Interviewer: The target is an LXG domain-containing protein from Planococcus halotolerans, possibly just one domain of it: MTGLEELNKKLSDLQSNANSISGQNSVPLNELFTRKFMESNTKGFTDISSFFDASPFVLEKQEDLNSIPADELDIYVSKNTLFNSWKEMLSKAGSEWTVKQLGL

The starting binder is a nanobody of 124 residues: EVQLVESGGGLVQPGGSLRLSCAASGRTFHPYNMGWYRQAPGKGRELVAGIMGIIDKIGYADSVKGRFTISRDNAKNTLYLQMNSLRPEDTAVYYCAFFSPDDSDPDYFIMVYWGQGTLVTVSS

Predicted starting complex, target first:
């Protein structure tokens, strides 16, 4: 196997190993909701975990958000942040995060 | 469901050029926030270039500035990376990424979509 053939095989193996993460991935909430974001936009919270710990909702994992009725989540968000809904809060955090991911 | 397919990789000598394409399909929305990433053997995946918004805001990694150009054709939902003056250090698997809310779920999460990659080898 030549040095070029070996390099090409290393790249092919790398691609094959990465195929398990190809497709759709949700962004962890603790990456989206930085300390700065929480301090600037919420009433007294520094992280997303403490924000939900103070809520009436039981969240053991991120996917549990799907179980919260949207109107109940929006009420909690509107009482405790500068936003009127979870969608608005998520959209602002997501936009700021995306700018950072794209080197802008 | 969004699918991203990269193409245009290959073997090229140092100083050569390649043009990568990333075709986005599956949804009718416009993919406004996209980027090219790469991963070399023994290294993590790193940003190469990004494009954001309806009015293209563009950024490049310092290592590729002046040599690589990101662009897109919104009518074809296709992202491009023109790579000029290629160096052995550019050898990597190149990935396209798309950043969007998940339209198939309630608006509870932000999603990242990754393609399967295209191989770029720069060697004598």

How does it sit?

Designer: Every structure and binding effect here is computed, not measured. Residues are numbered sequentially along each chain, without an antibody scheme. The binder's CDR3 loop runs beside target residues 23 to 27, making backbone hydrogen bonds, while its Y108, F109 and I110 reach largely hydrophobic patches. Binder F99 and M52 rest against the target's final helix, and framework residues lie along the first.

Interviewer: Each step starts from the best design so far, the parent sequence. True or false: the swap F99E would boost affinity.

Designer: False; predicted affinity drops sharply. Binder F99, in CDR3, lies against target W97, T98, Q101 and L102. With glutamate, no reliable bound arrangement emerges. A charge is probably costly to bury where the ring covers this largely nonpolar surface.

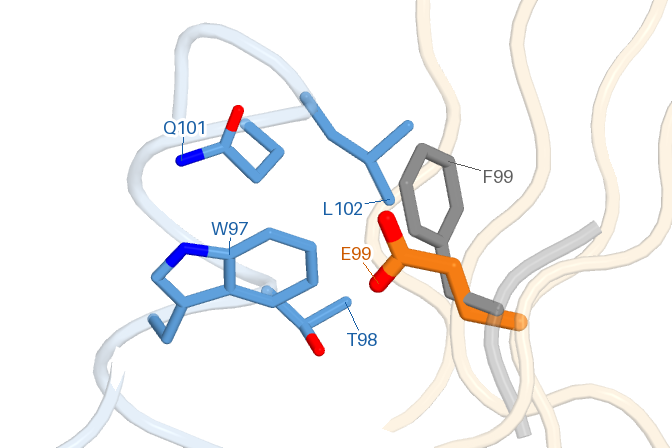
F99E laid onto the parent's pose, with the old side chain gray, the new one orange, and target W97, T98, Q101 and L102 blue. Each close-up shows one of several predicted models, with close polar atoms joined by dashes; a bond that most other predictions lack is treated as absent in the text.

Interviewer: F99L with I110V would impair recognition. True?

Designer: True, predicted recognition suffers badly. Binder I110 nestles among target V27, L32, L90 and G94. Both swaps keep hydrophobic character but shed bulk, perhaps leaving gaps. The variant has no dependable pose, and neither swap can be blamed alone.

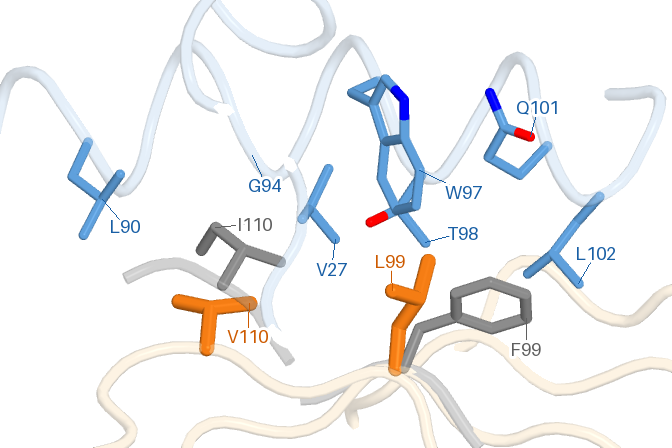
I110V and F99L laid onto the parent's pose, near target V27, L90, W97 and L102.

Interviewer: If a variant with F99L and Y108V were built, would it beat the parent sequence?

Designer: Probably not; it is predicted to fall far short. Binder Y108 contacts target L65, N66 and L73 and hydrogen-bonds to the I68 backbone. Valine lacks both the reach and the hydroxyl, but the variant's placement is uncertain, and F99L may contribute too.

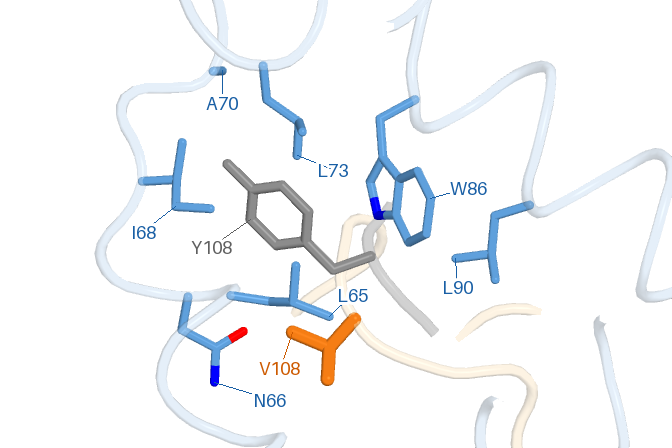
Y108V beside target L65, N66, I68, L73 and W86.

Interviewer: Will F109Y let the binder engage more strongly?

Designer: No, less strongly, by prediction. Binder F109 touches target L29, Q62 and L65. Tyrosine adds hydrogen bonds to the Q62 and E63 backbones and touches N66, but leaves L29. The new bonds may not repay the lost hydrophobic contact and the cost of stripping water from a hydroxyl.

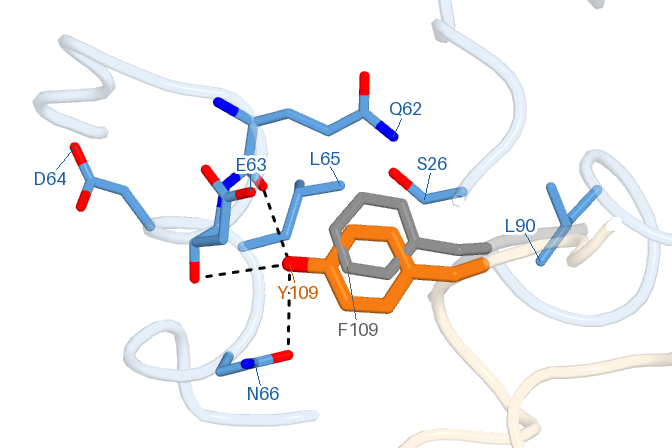
F109Y beside target Q62, E63, L65 and N66.

Interviewer: Does V112Y undermine what the parent sequence does well?

Designer: No, it builds on it, improving predicted binding. Binder V112 shares a backbone hydrogen bond with target N25 and touches W97. Tyrosine keeps both and also lies along N25, S26 and V27, so the broader ring plausibly reinforces the strand pairing. V112Y is carried forward.

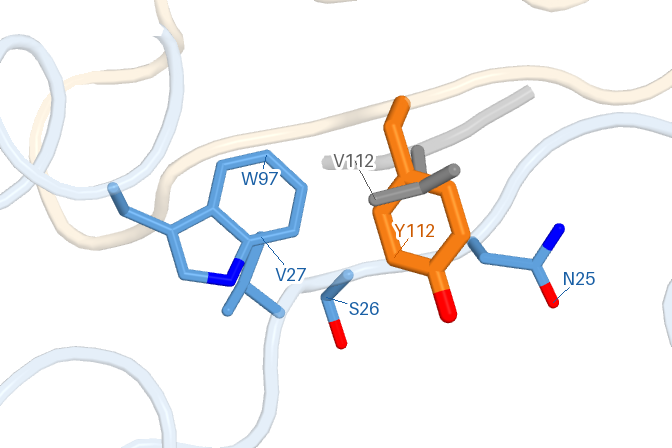
V112Y beside target N25, S26, V27 and W97.

Interviewer: True or false: P101I with I110L would raise affinity.

Designer: False; computed affinity falls steeply, with no trustworthy pose. Binder P101 has no stable target contact here, though proline may shape the loop. Leucine branches differently from I110 and could sit poorly among target V27, L32 and L90. This step cannot separate those possibilities.

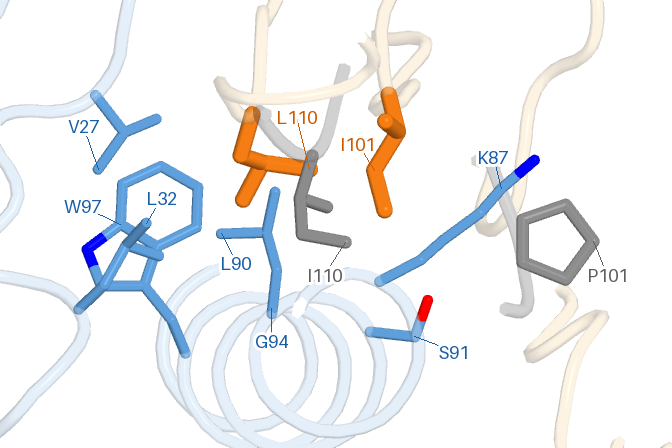
I110L and P101I near target V27, L32, L90, S91 and G94.

Interviewer: Suppose I say D107E with I110L would impair recognition. True?

Designer: True, severely, and the prediction cannot place the binder reliably. In this parent sequence, binder D107 only grazes target W86, K87 and L90, and glutamate preserves its charge. That casts suspicion on I110L, shared with the previous step, without isolating it.

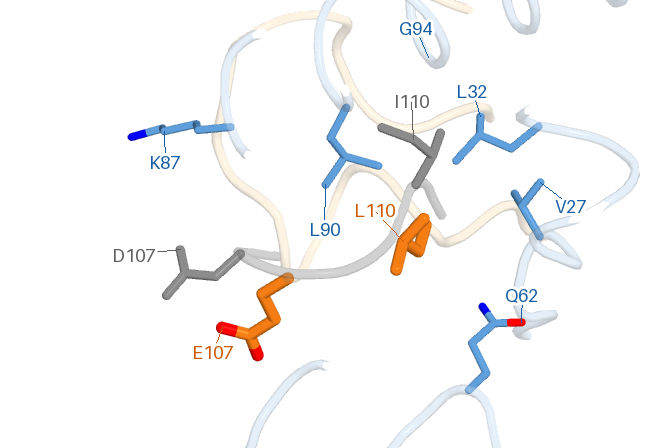
I110L and D107E near target V27, L32, K87 and L90.

Interviewer: Would a variant carrying G35W and Y108K outdo the parent sequence?

Designer: Probably not; expected binding is far weaker, and the pose is unresolved. Binder G35, in CDR1, just brushes target L102, and there may be no room for tryptophan. Lysine also replaces the ring lying against target L65 and L73 with a flexible, charged chain. Either could be responsible.

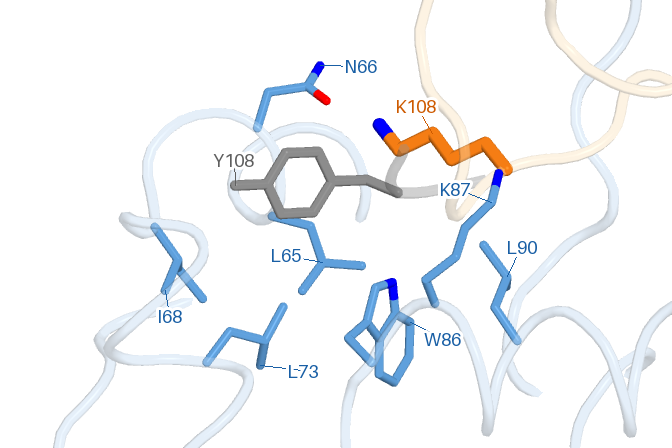
Y108K laid onto the parent's pose, near target L65, N66, I68 and L73.

Interviewer: Will N33S with F99L tighten the binder's hold?

Designer: No, the predicted hold is much weaker. Binder N33, in CDR1, meets target T98 and L102, while F99 meets W97, Q101 and L102. Shrinking both may leave that helix poorly covered, though there is no credible pose to check. F99L has now appeared in three poor pairs, but never alone.

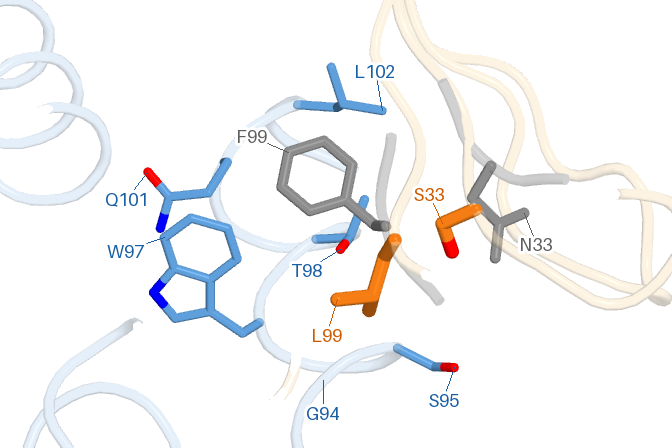
F99L and N33S near target W97, T98, Q101 and L102.

Interviewer: Do Y112N and Y113H together undercut the parent sequence?

Designer: Yes, they undercut predicted binding heavily. Binder Y112 spans target N25 through V27 and W97, while Y113 rests on G23 and Q24. Smaller polar side chains probably give that stretch less support. No clear bound structure emerges, and their separate effects are unknown.

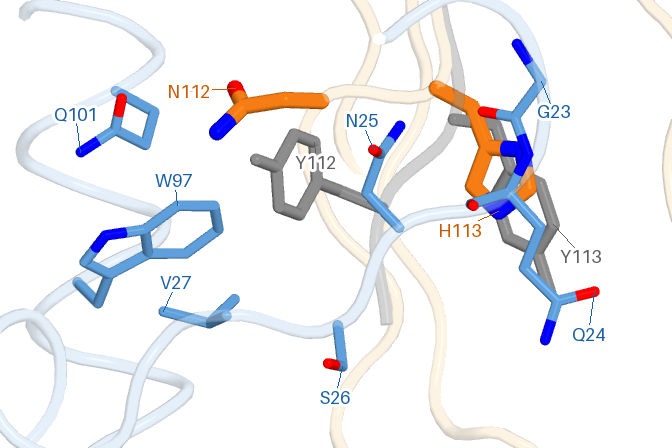
Y112N and Y113H laid onto the parent's pose, near target G23 through V27 and W97.

Interviewer: True or false: D105E with P106Y would boost affinity.

Designer: True, predicted affinity goes up. Binder D105 has no lasting target contact, and P106 only skims target L90. Neither new residue holds a steady contact, so the contacts don't explain the gain. A change in CDR3's preferred shape is conceivable. Both swaps join V112Y in the parent sequence, and neither gets individual credit.

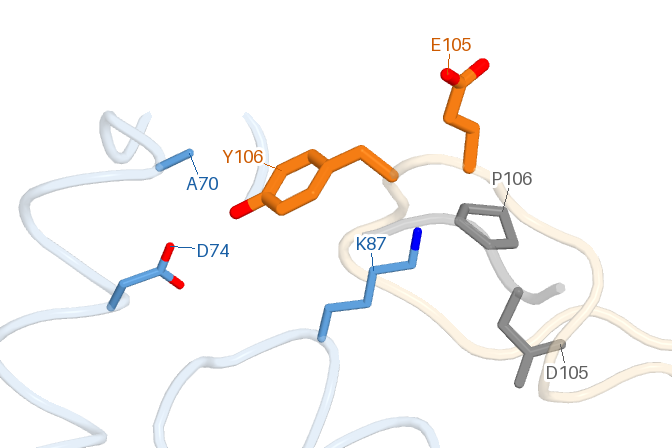
P106Y and D105E near target A70, D74 and K87, with the old binder laid onto the new pose.

Interviewer: Y32I with P101I would harm recognition. Is that so?

Designer: It is; modelled recognition is far poorer. Binder position 32 has no consistent target contact either way. P101 now touches target G94, whereas isoleucine meets L90 and S91. Elsewhere, binder F109 loses target N66, binder T121 loses target L7, and target L14 trades binder P41 for V93. Losing proline might shift the binder's seating, but Y32I could also matter.

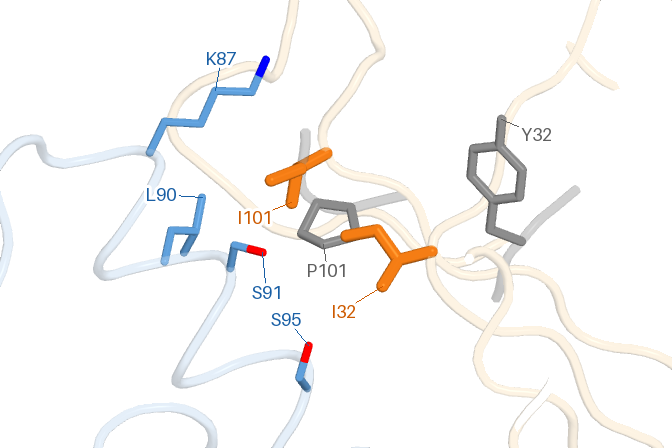
P101I and Y32I near target K87, L90, S91 and S95, with the old binder laid onto the new pose.

Interviewer: Assuming K57R were built, would it bind better than the parent sequence?

Designer: Probably not; it falls short in the prediction. Lysine and arginine at this CDR2 position both touch target L104, and both are positive. Farther away, binder Y108 loses a hydrogen bond that the parent sequence makes to the target A70 backbone. That may matter, but the local contacts offer no explanation.

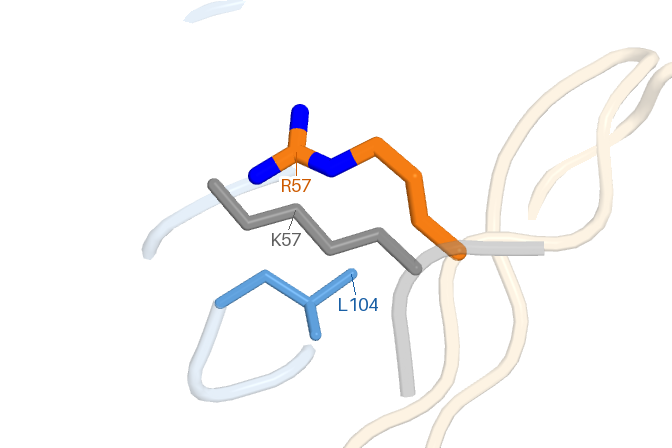
K57R beside target L104.

Interviewer: Will M111F make the binder engage more strongly?

Designer: No, computed binding weakens. Binder M111 lies along target Q24, N25 and S26. Phenylalanine loses N25, although binder Q116 picks up target N19. Flexible methionine seems to follow this polar strand better than a rigid ring.

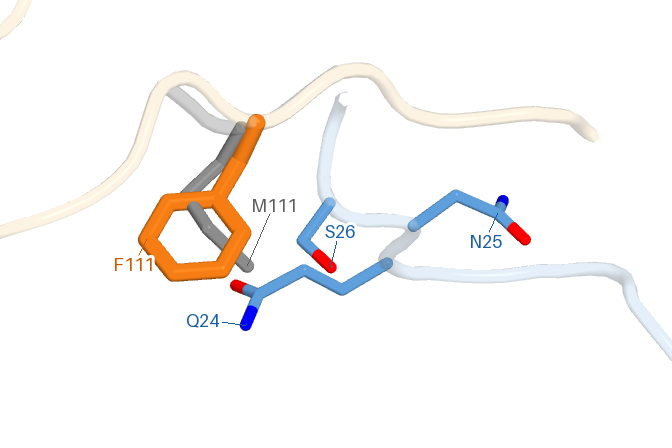
M111F beside target Q24, N25 and S26.

Interviewer: Does I110L alone undermine the parent sequence?

Designer: Yes, predicted binding is far worse. Leucine keeps the backbone bond to target V27 and still touches V27, L32 and G94, but exchanges L90 for W97. Meanwhile, binder Y112 loses target W97, and binder F99 loses target Q101. Moving one branch apparently disturbs the neighbours. This swap might have been enough to sink both earlier pairs containing it.

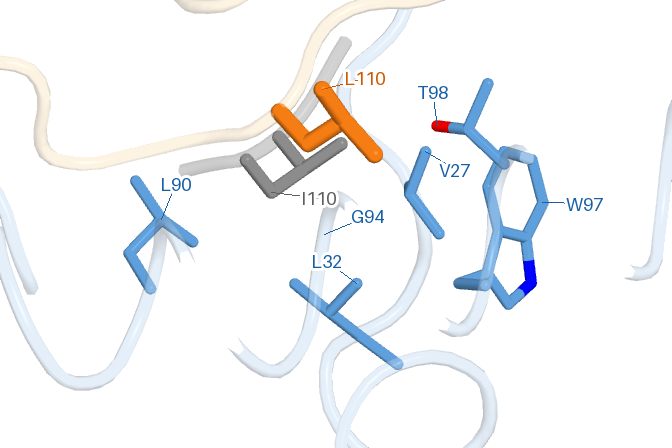
I110L among target V27, L32, L90, G94 and W97.

Interviewer: True or false: Y108R would improve affinity.

Designer: False; expected affinity goes down. Arginine keeps hydrogen bonds to target I68 and W86, still touches L65 and N66, and adds a bond to the L65 backbone. However, it gives up L73 and the A70 bond. Binder P41 and F109 also lose target L14 and N66, respectively. The site seems to prefer tyrosine's ring and hydroxyl, consistent with the valine and lysine pairs.

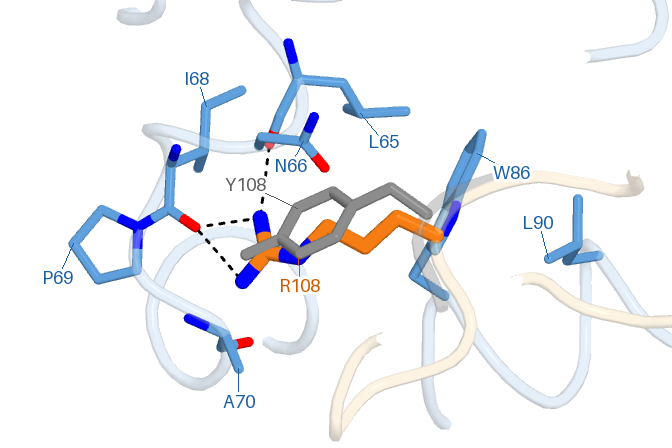
Y108R beside target L65, N66, I68, A70 and W86.

Interviewer: M52L would impair recognition. True?

Designer: True, and the predicted loss is large. Binder M52, in CDR2, reaches target T98, V99, L102 and L104. Leucine retains only V99 and L104. Its shorter, branched chain probably cannot stretch across the end of that helix.

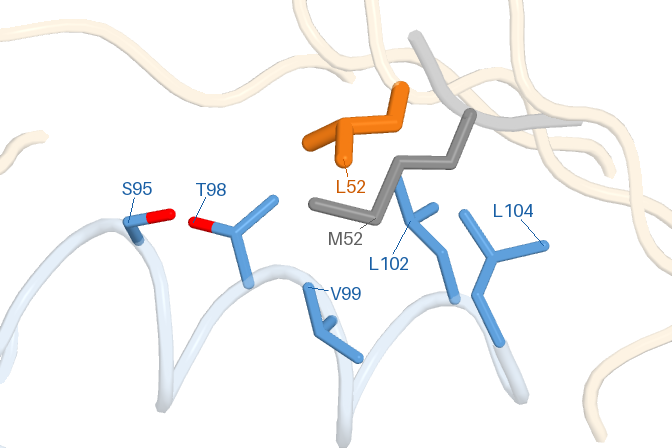
M52L beside target T98, V99, L102 and L104.

Interviewer: Which design comes out best overall?

Designer: The one carrying D105E, P106Y and V112Y: EVQLVESGGGLVQPGGSLRLSCAASGRTFHPYNMGWYRQAPGKGRELVAGIMGIIDKIGYADSVKGRFTISRDNAKNTLYLQMNSLRPEDTAVYYCAFFSPDDSEYDYFIMYYWGQGTLVTVSS

Its predicted binding is far better than the starting design's, with moderate confidence in the modelled interface.

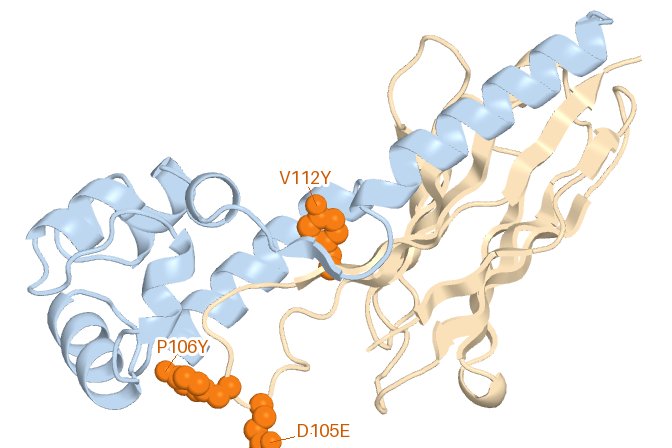
The whole final complex, with the target pale blue, the binder pale orange, and the side chains changed by D105E, P106Y and V112Y as orange spheres.

Interviewer: So what does this target want from a binder?

Designer: The predictions favor a CDR3 that pairs its backbone with target residues 23 to 27 and fits closely on either side. In the binder, that means tyrosine at 112 bridging the target's strand and W97, flexible methionine at 111, and isoleucine specifically at 110. Position 108 suits tyrosine, whose hydroxyl can reach the target backbone, while 109 does better with phenylalanine.

Against the target's final helix and tail, they favor keeping the binder's aromatic F99, long M52, and K57. The framework contacts along the target's first helix persist, but no swap tests them. Binder E105 and Y106 are favored as a pair despite lacking steady contacts.

They argue against charge at binder 99 or 108 and, less certainly, against shrinking the contacting aromatics. Conservative swaps also deserve caution: I110L, M52L, F109Y and K57R all look mild, yet each lowers predicted binding.